The starting design was a nanobody (VHH) that sat with all three CDR loops against a patch of strands and loops on an acyltransferase from Mycolicibacterium.

Target sequence: MRWILMRVRVKDMQAPPFWIGQGFQLHVGPNAKLRGCNHLFIDRYNDWRIEGELIVGDNVRFAPKATLSVHSKVVLGDNSQFAECVSIHDNTHLGAENDVPFHFRPRDAAPIIVGQNVWVGAKATILMGVTIGDNVVVAANAVVTKDIPPGVIVGGVPARIIGKTVKEADPTAG

Starting nanobody: QVQLVESGGGLVQAGGSLRLSCAASGSNIELFIMGWYRQAPGKQRELVAAIFSKGSIFYADSVKGRFTLSRDNAKNTVYLQMNSLKPEDTAVYYCNVRTVKRYWGQGTQVTVSS

Structure prediction before any mutation:
Amino acid sequence: MRWILMRVRVKDMQAPPFWIGQGFQLHVGPNAKLRGCNHLFIDRYNDWRIEGELIVGDNVRFAPKATLSVHSKVVLGDNSQFAECVSIHDNTHLGAENDVPFHFRPRDAAPIIVGQNVWVGAKATILMGVTIGDNVVVAANAVVTKDIPPGVIVGGVPARIIGKTVKEADPTAG
Amino acid sequence: QVQLVESGGGLVQAGGSLRLSCAASGSNIELFIMGWYRQAPGKQRELVAAIFSKGSIFYADSVKGRFTLSRDNAKNTVYLQMNSLKPEDTAVYYCNVRTVKRYWGQGTQVTVSS
Repeated sequence: MRWILMRVRVKDMQAPPFWIGQGFQLHVGPNAKLRGCNHLFIDRYNDWRIEGELIVGDNVRFAPKATLSVHSKVVLGDNSQFAECVSIHDNTHLGAENDVPFHFRPRDAAPIIVGQNVWVGAKATILMGVTIGDNVVVAANAVVTKDIPPGVIVGGVPARIIGKTVKEADPTAG
Repeated sequence: QVQLVESGGGLVQAGGSLRLSCAASGSNIELFIMGWYRQAPGKQRELVAAIFSKGSIFYADSVKGRFTLSRDNAKNTVYLQMNSLKPEDTAVYYCNVRTVKRYWGQGTQVTVSS
């Protein structure tokens, strides 16, 4: 049932998802735009709410219990993997209105861009407006609040650069 | 689709300066990251500097304080001002942009002689 609904709503889908696990919860809003999804793997108990634009590259994988909320735009690049319980939310209820309860405030939203070949560790959170470059590792439990350059490892709350994923020649060694 | 036009580069004495530019064009393009990589002979390509759509800038440790990345948003153009050049900066410099996809320039040679 949910797989069939996803195919009807996913524009430019080249093939059905490679795998959709048990208990996948999918909400697709009337103005949503979904694109990509070649060799997409969605493990059990994922919870996705798509009101805006979602672009998923090839060979993207979600481990169990990931949460995805798209109100503006989310781009997930080729070969990127999201470990269990990862949270990706491009929106919040902060709004500018005083004295209005947060739940009733207008949603703020800003795009999340995840490059290609990114590994997002278990229980990590990616917040609205963040761009993550190619070949990045986000350590488990990290909270990403700022843009991340390509080729690094980030960790912590808030996430900071703690290493590199691509070896860099020592400029002083030769 | 995105087209990249690079300019700048060349031969310069150690301690000198060069300025690279890279203009991106195309219909309905969203440029999330623009920047420069370099590849010296026998070495792997490395990130030099990148600017994100919201204006944050990252520099590799080897160029901090010597290179400055800037952007003209109206022209979708980034500039790399390279000061205090060293022979170790000798490399082919490649413009790179991240949209939904990744695009590379053709590269421009920078040679720093002692």

Residues are numbered sequentially along each chain, not by an antibody scheme. All structures and binding effects here were computed and would need confirming by experiment.

In the binder's CDR1, E30 formed a salt bridge with target K73, while F32 and I33 lay against target I113 and T131. In CDR2, F52 rested on target T131, D147, I148 and P149, S56 hydrogen-bonded to D147, and F58 covered P149. In CDR3, V100 touched target I55, R98 and R102 paired with target D134, and R98 also hydrogen-bonded to target Q116. Each mutant was built on, and compared with, the best design so far, called the template.

The first mutant, F58→V/R102→H, replaced the ring on target P149 and an arginine paired with target D134. If these substitutions were made, binding would probably be severely compromised. No reliable binding position emerged, perhaps because both packing and charge pairing were reduced.

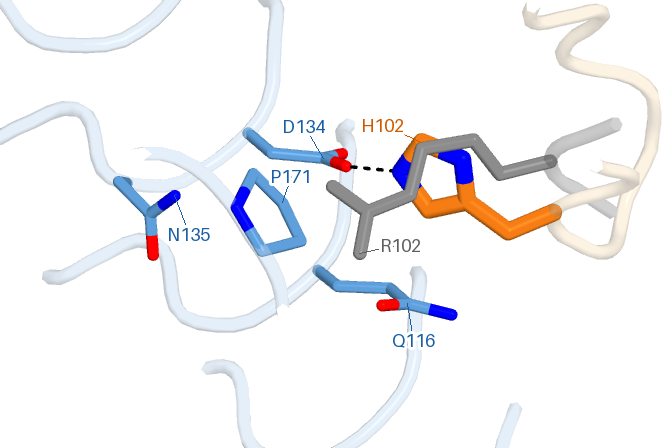
R102→H near target Q116 and D134, with the old side chain gray, the new one orange and target residues blue. Throughout, dashed lines are the polar contacts of just the one model drawn; only those that persist from model to model count as bonds in the text.

F52→W/V100→F enlarged the ring on target T131 and D147 to P149, along with the valine on target I55. Should this pair be adopted, the target would be expected to be held far more weakly. The nanobody found no settled position, possibly for lack of room.

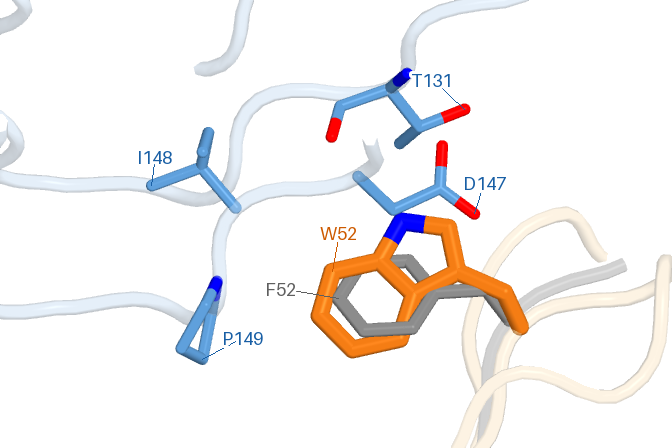
F52→W laid onto the template's pose, beside target T131, D147, I148 and P149.

S56→M/R98→L/R102→P changed the polar partners of target D147, Q116 and D134. Carrying these, the binder was predicted to attach much less firmly. Its placement became uncertain, plausibly because these nonpolar side chains could not replace the hydrogen bonds and salt bridges.

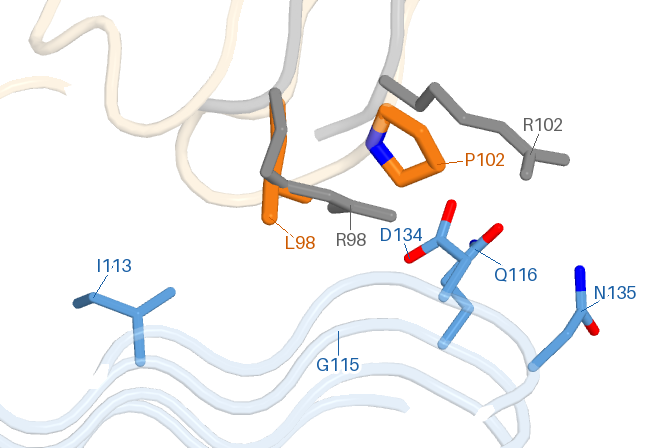
R98→L and R102→P near target G115, Q116 and D134.

L31→I/R102→S altered a leucine with no steady target contact and an arginine bridging to target D134. Predicted affinity went up, and this mutant became the template. I31 made no steady contact either, S102 only grazed D134, R98 lost its bond to target Q116, and V100 left target I55. The contacts did not explain the gain.

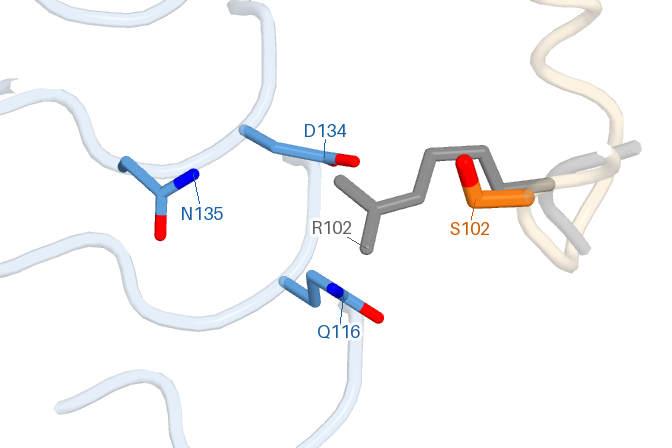
R102→S beside target Q116, D134 and N135.

F32→I/F52→W/S102→K changed the rings on target I113 and around target I148, plus the serine near target D134. Under this variant, the modelled interaction was strongly disfavoured. No dependable arrangement was found; reshaping both rings may have spoiled their fit.

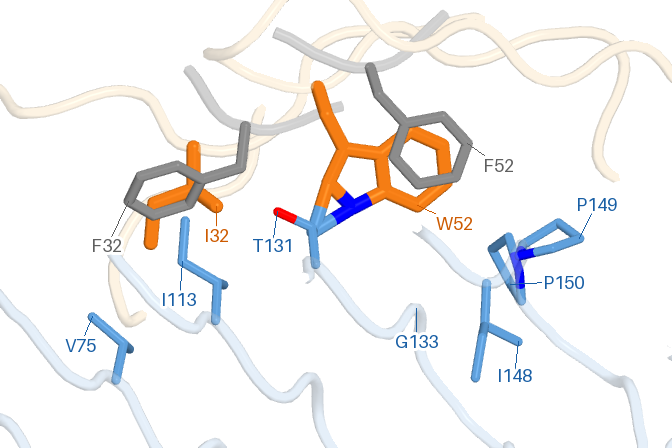
F52→W and F32→I near target I113, T131, I148 and P149.

S56→F/F58→L replaced the hydroxyl bonded to target D147 and the ring over target P149. Computed affinity fell steeply relative to the template. The complex was poorly defined, perhaps because phenylalanine could not supply that hydrogen bond and leucine offered proline no flat face.

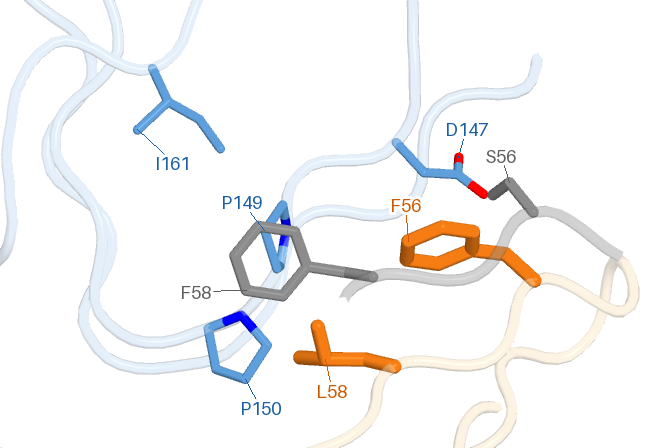
F58→L and S56→F near target D147, P149 and P150.

F52→D/F58→M exchanged both rings that met target P149. If this were done, binding would probably suffer greatly. No new contacts could be trusted, but an aspartate at 52 would likely give up nonpolar packing and repel target D147.

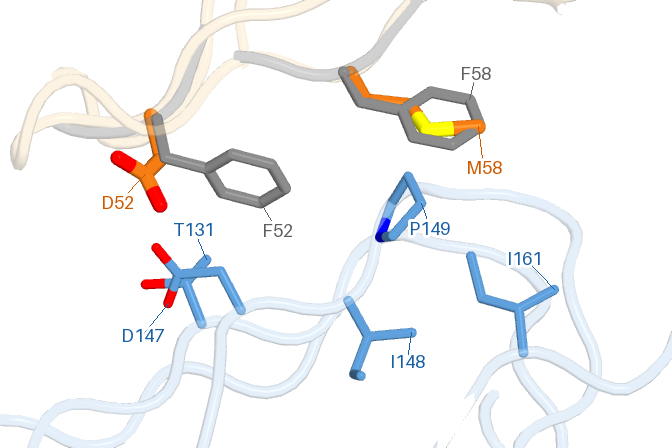
F52→D and F58→M laid onto the template's pose, near target T131, D147 and P149.

F32→Y/F52→R added a hydroxyl to the ring on target I113 and put arginine in place of the ring against target T131 and D147 to P149. Should both be adopted, the predicted hold on the target would be far weaker. The binder had no clear seat, suggesting that a positive charge near D147 was no substitute for the ring's packing.

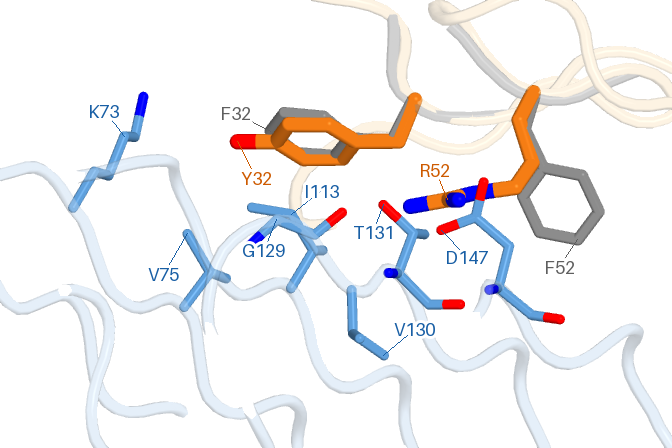
F52→R and F32→Y laid onto the template's pose, near target K73, I113, T131 and D147.

F32→Y/R98→L combined the same change over target I113 with replacement of the arginine still paired with target D134. Carrying these, the binder was expected to attach more firmly, and it became the template. The nanobody shifted: Y32 hydrogen-bonded to target K73 and lay against target V75 and I113, while L98 settled on target G115. V100 regained target I55, and S102 hydrogen-bonded to D134.

Tyrosine plausibly suited a nonpolar patch edged by lysine, and leucine the surface left open by glycine, though neither could be credited alone. The result also cast suspicion on F52→R in the preceding mutant.

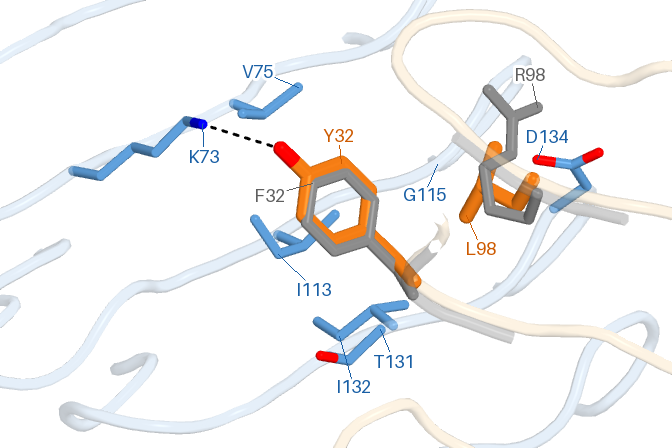
F32→Y and R98→L with target K73, V75, I113, G115 and D134.

F52→H/L98→T put more polar residues at the contacts with the target's I148 loop and G115. Predicted affinity went sharply down. No convincing complex formed, consistent with both sites preferring nonpolar side chains.

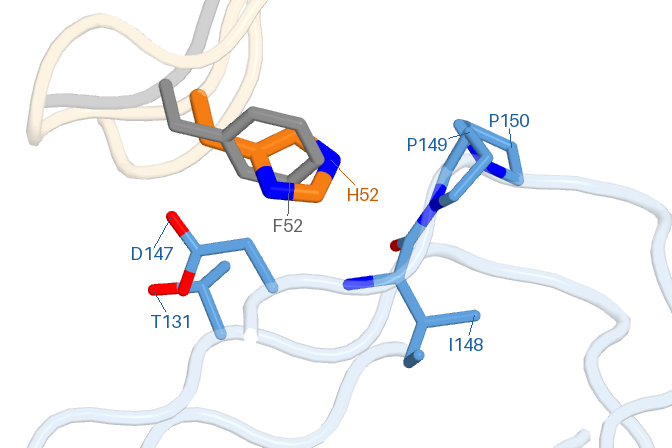
F52→H beside target T131, D147, I148 and P149.

Y32→I/F52→L/F58→L swapped the rings on target I113, T131 and P149 for branched aliphatic chains. Under these substitutions, interaction was computed to be heavily disfavoured. The binding position was unresolved, so hydrophobicity alone seemed insufficient without the flat rings or the bond to target K73.

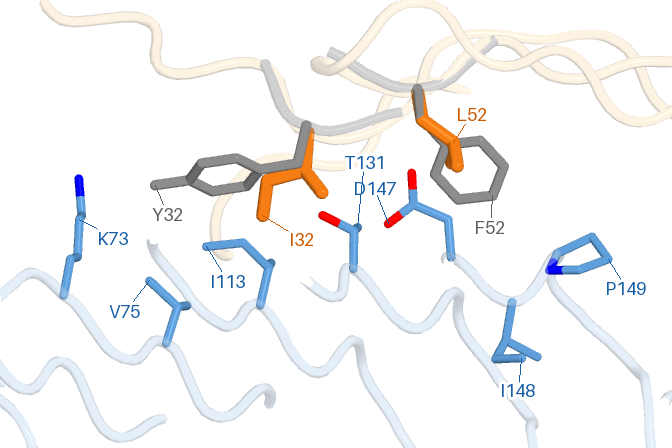
Y32→I and F52→L laid onto the template's pose, near target K73, I113, T131 and P149.

Y32→M/S102→H replaced the hydroxyl-bearing partners of target K73 and D134. Against the template, predicted affinity decreased greatly. The binder could not be placed reliably, possibly because those hydrogen bonds had helped to orient it.

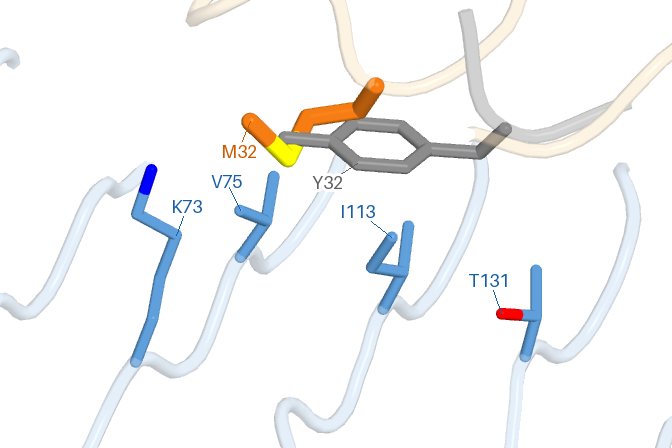
Y32→M near target K73, V75 and I113.

Y32→F/S102→W removed the hydroxyl bonded to target K73 and put a large ring in place of the serine bonded to target D134. If these changes were made, binding would probably be badly impaired. No consistent fit appeared. Earlier templates had tolerated F32, so crowding by tryptophan was a reasonable suspect, although the missing hydroxyl may also have mattered.

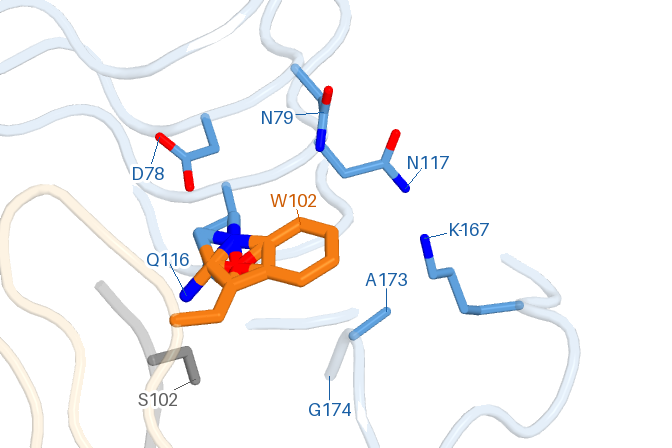
S102→W near target D78, Q116 and K167.

I29→G/S53→K/S56→N changed two residues without steady target contacts and the serine bonded to target D147. Should this set be adopted, the target would be expected to be held more tightly, and it was carried forward as the template. N56 kept the bond to D147, G29 and K53 made no lasting contact, and Y32 slipped off target V75. The lysine may have complemented the acidic surface from a distance, but the contacts gave no clear explanation.

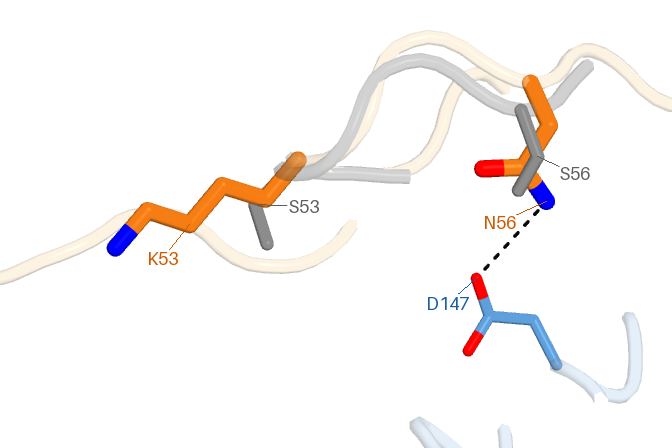
S56→N and S53→K with target D147.

I33→S/S102→N altered the isoleucine on target T131 and the serine that now touched target Q116 as well as bonding to D134. Carrying this pair, the binder was predicted to attach far less firmly. Its position was ill defined; lost packing at 33 or a poorer fit of the longer amide at 102 could have been responsible.

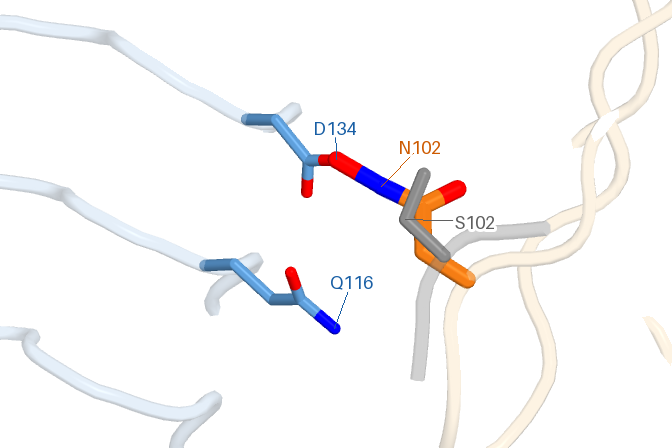
S102→N beside target Q116 and D134.

Y32→D/F58→Y/S102→G changed the binder's contacts with target K73 and I113, with P149, and with Q116 and D134, respectively. Computed affinity went far down, leaving no trustworthy arrangement. Aspartate might pair with lysine but would hardly cover I113, and glycine had no hydroxyl for D134. The effect of Y58 could not be separated out.

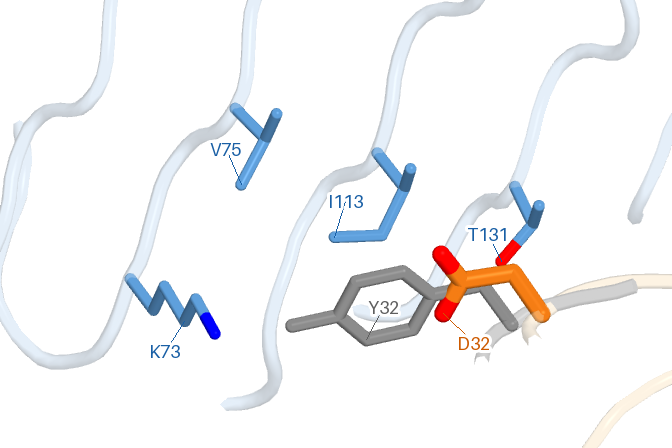
Y32→D near target K73, V75 and I113.

Y32→F/F52→L removed the hydroxyl bonded to target K73 and the ring on target T131 and D147 to P149. Under this variant, the predicted interaction was strongly disfavoured. No definite binding position remained, suggesting that even conservative changes at these sites could together disrupt the fit.

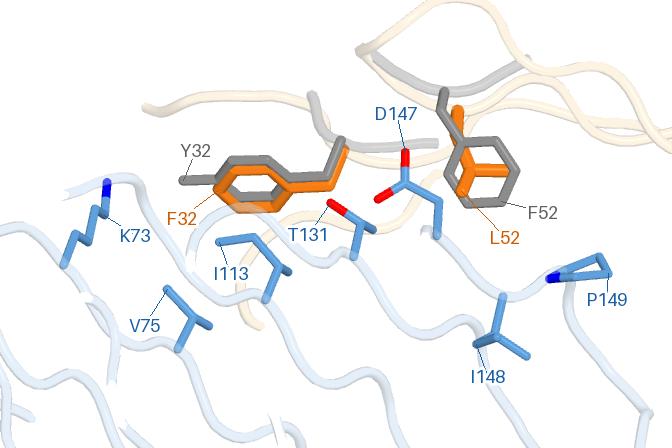
F52→L and Y32→F near target K73, I113, T131 and P149.

The best design overall carried I29→G/L31→I/F32→Y/S53→K/S56→N/R98→L/R102→S and was predicted to bind far better than the start.

Final nanobody: QVQLVESGGGLVQAGGSLRLSCAASGSNGEIYIMGWYRQAPGKQRELVAAIFKKGNIFYADSVKGRFTLSRDNAKNTVYLQMNSLKPEDTAVYYCNVLTVKSYWGQGTQVTVSS

Its modelled interface was well defined and also drew on unchanged binder residues. Framework L47 touched target P150, and V100 reached target V75 as well as I55. K54 hydrogen-bonded to the backbone of target G129 and paired with target D147, while K101 formed salt bridges with target D58 and D78.

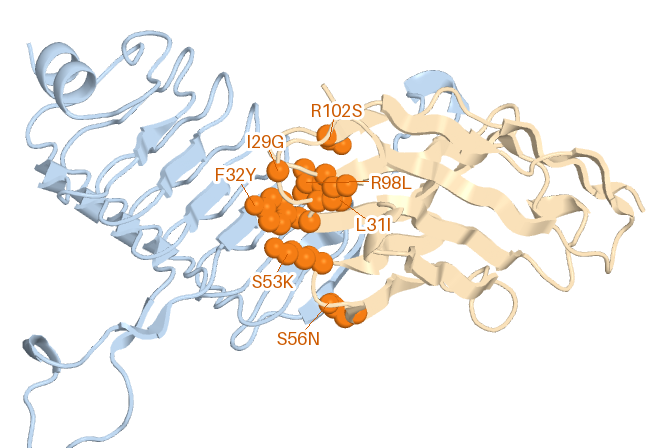
The whole final complex, with the target pale blue, the binder pale orange and side chains that differ from the start as orange spheres.

For this target, the predictions favoured aromatic packing bordered by polar contacts. On the binder, that meant phenylalanines at 52 and 58 against the target's P149 loop, and tyrosine at 32 to cover target I113 while bonding to K73. Aliphatic side chains at 33, 98 and 100 suited target T131, G115 and I55. Compact polar residues, asparagine at 56 and serine at 102, served target D147 and D134, and lysines at 54 and 101 met target aspartates. Salt bridges to D134 appeared dispensable.

The predictions argued most consistently against replacing binder F52, and also against changing F58, removing the ring at 32, or exchanging serine at 102 once it was in place. Because every mutant combined substitutions, each of these preferences remained an inference about the individual position.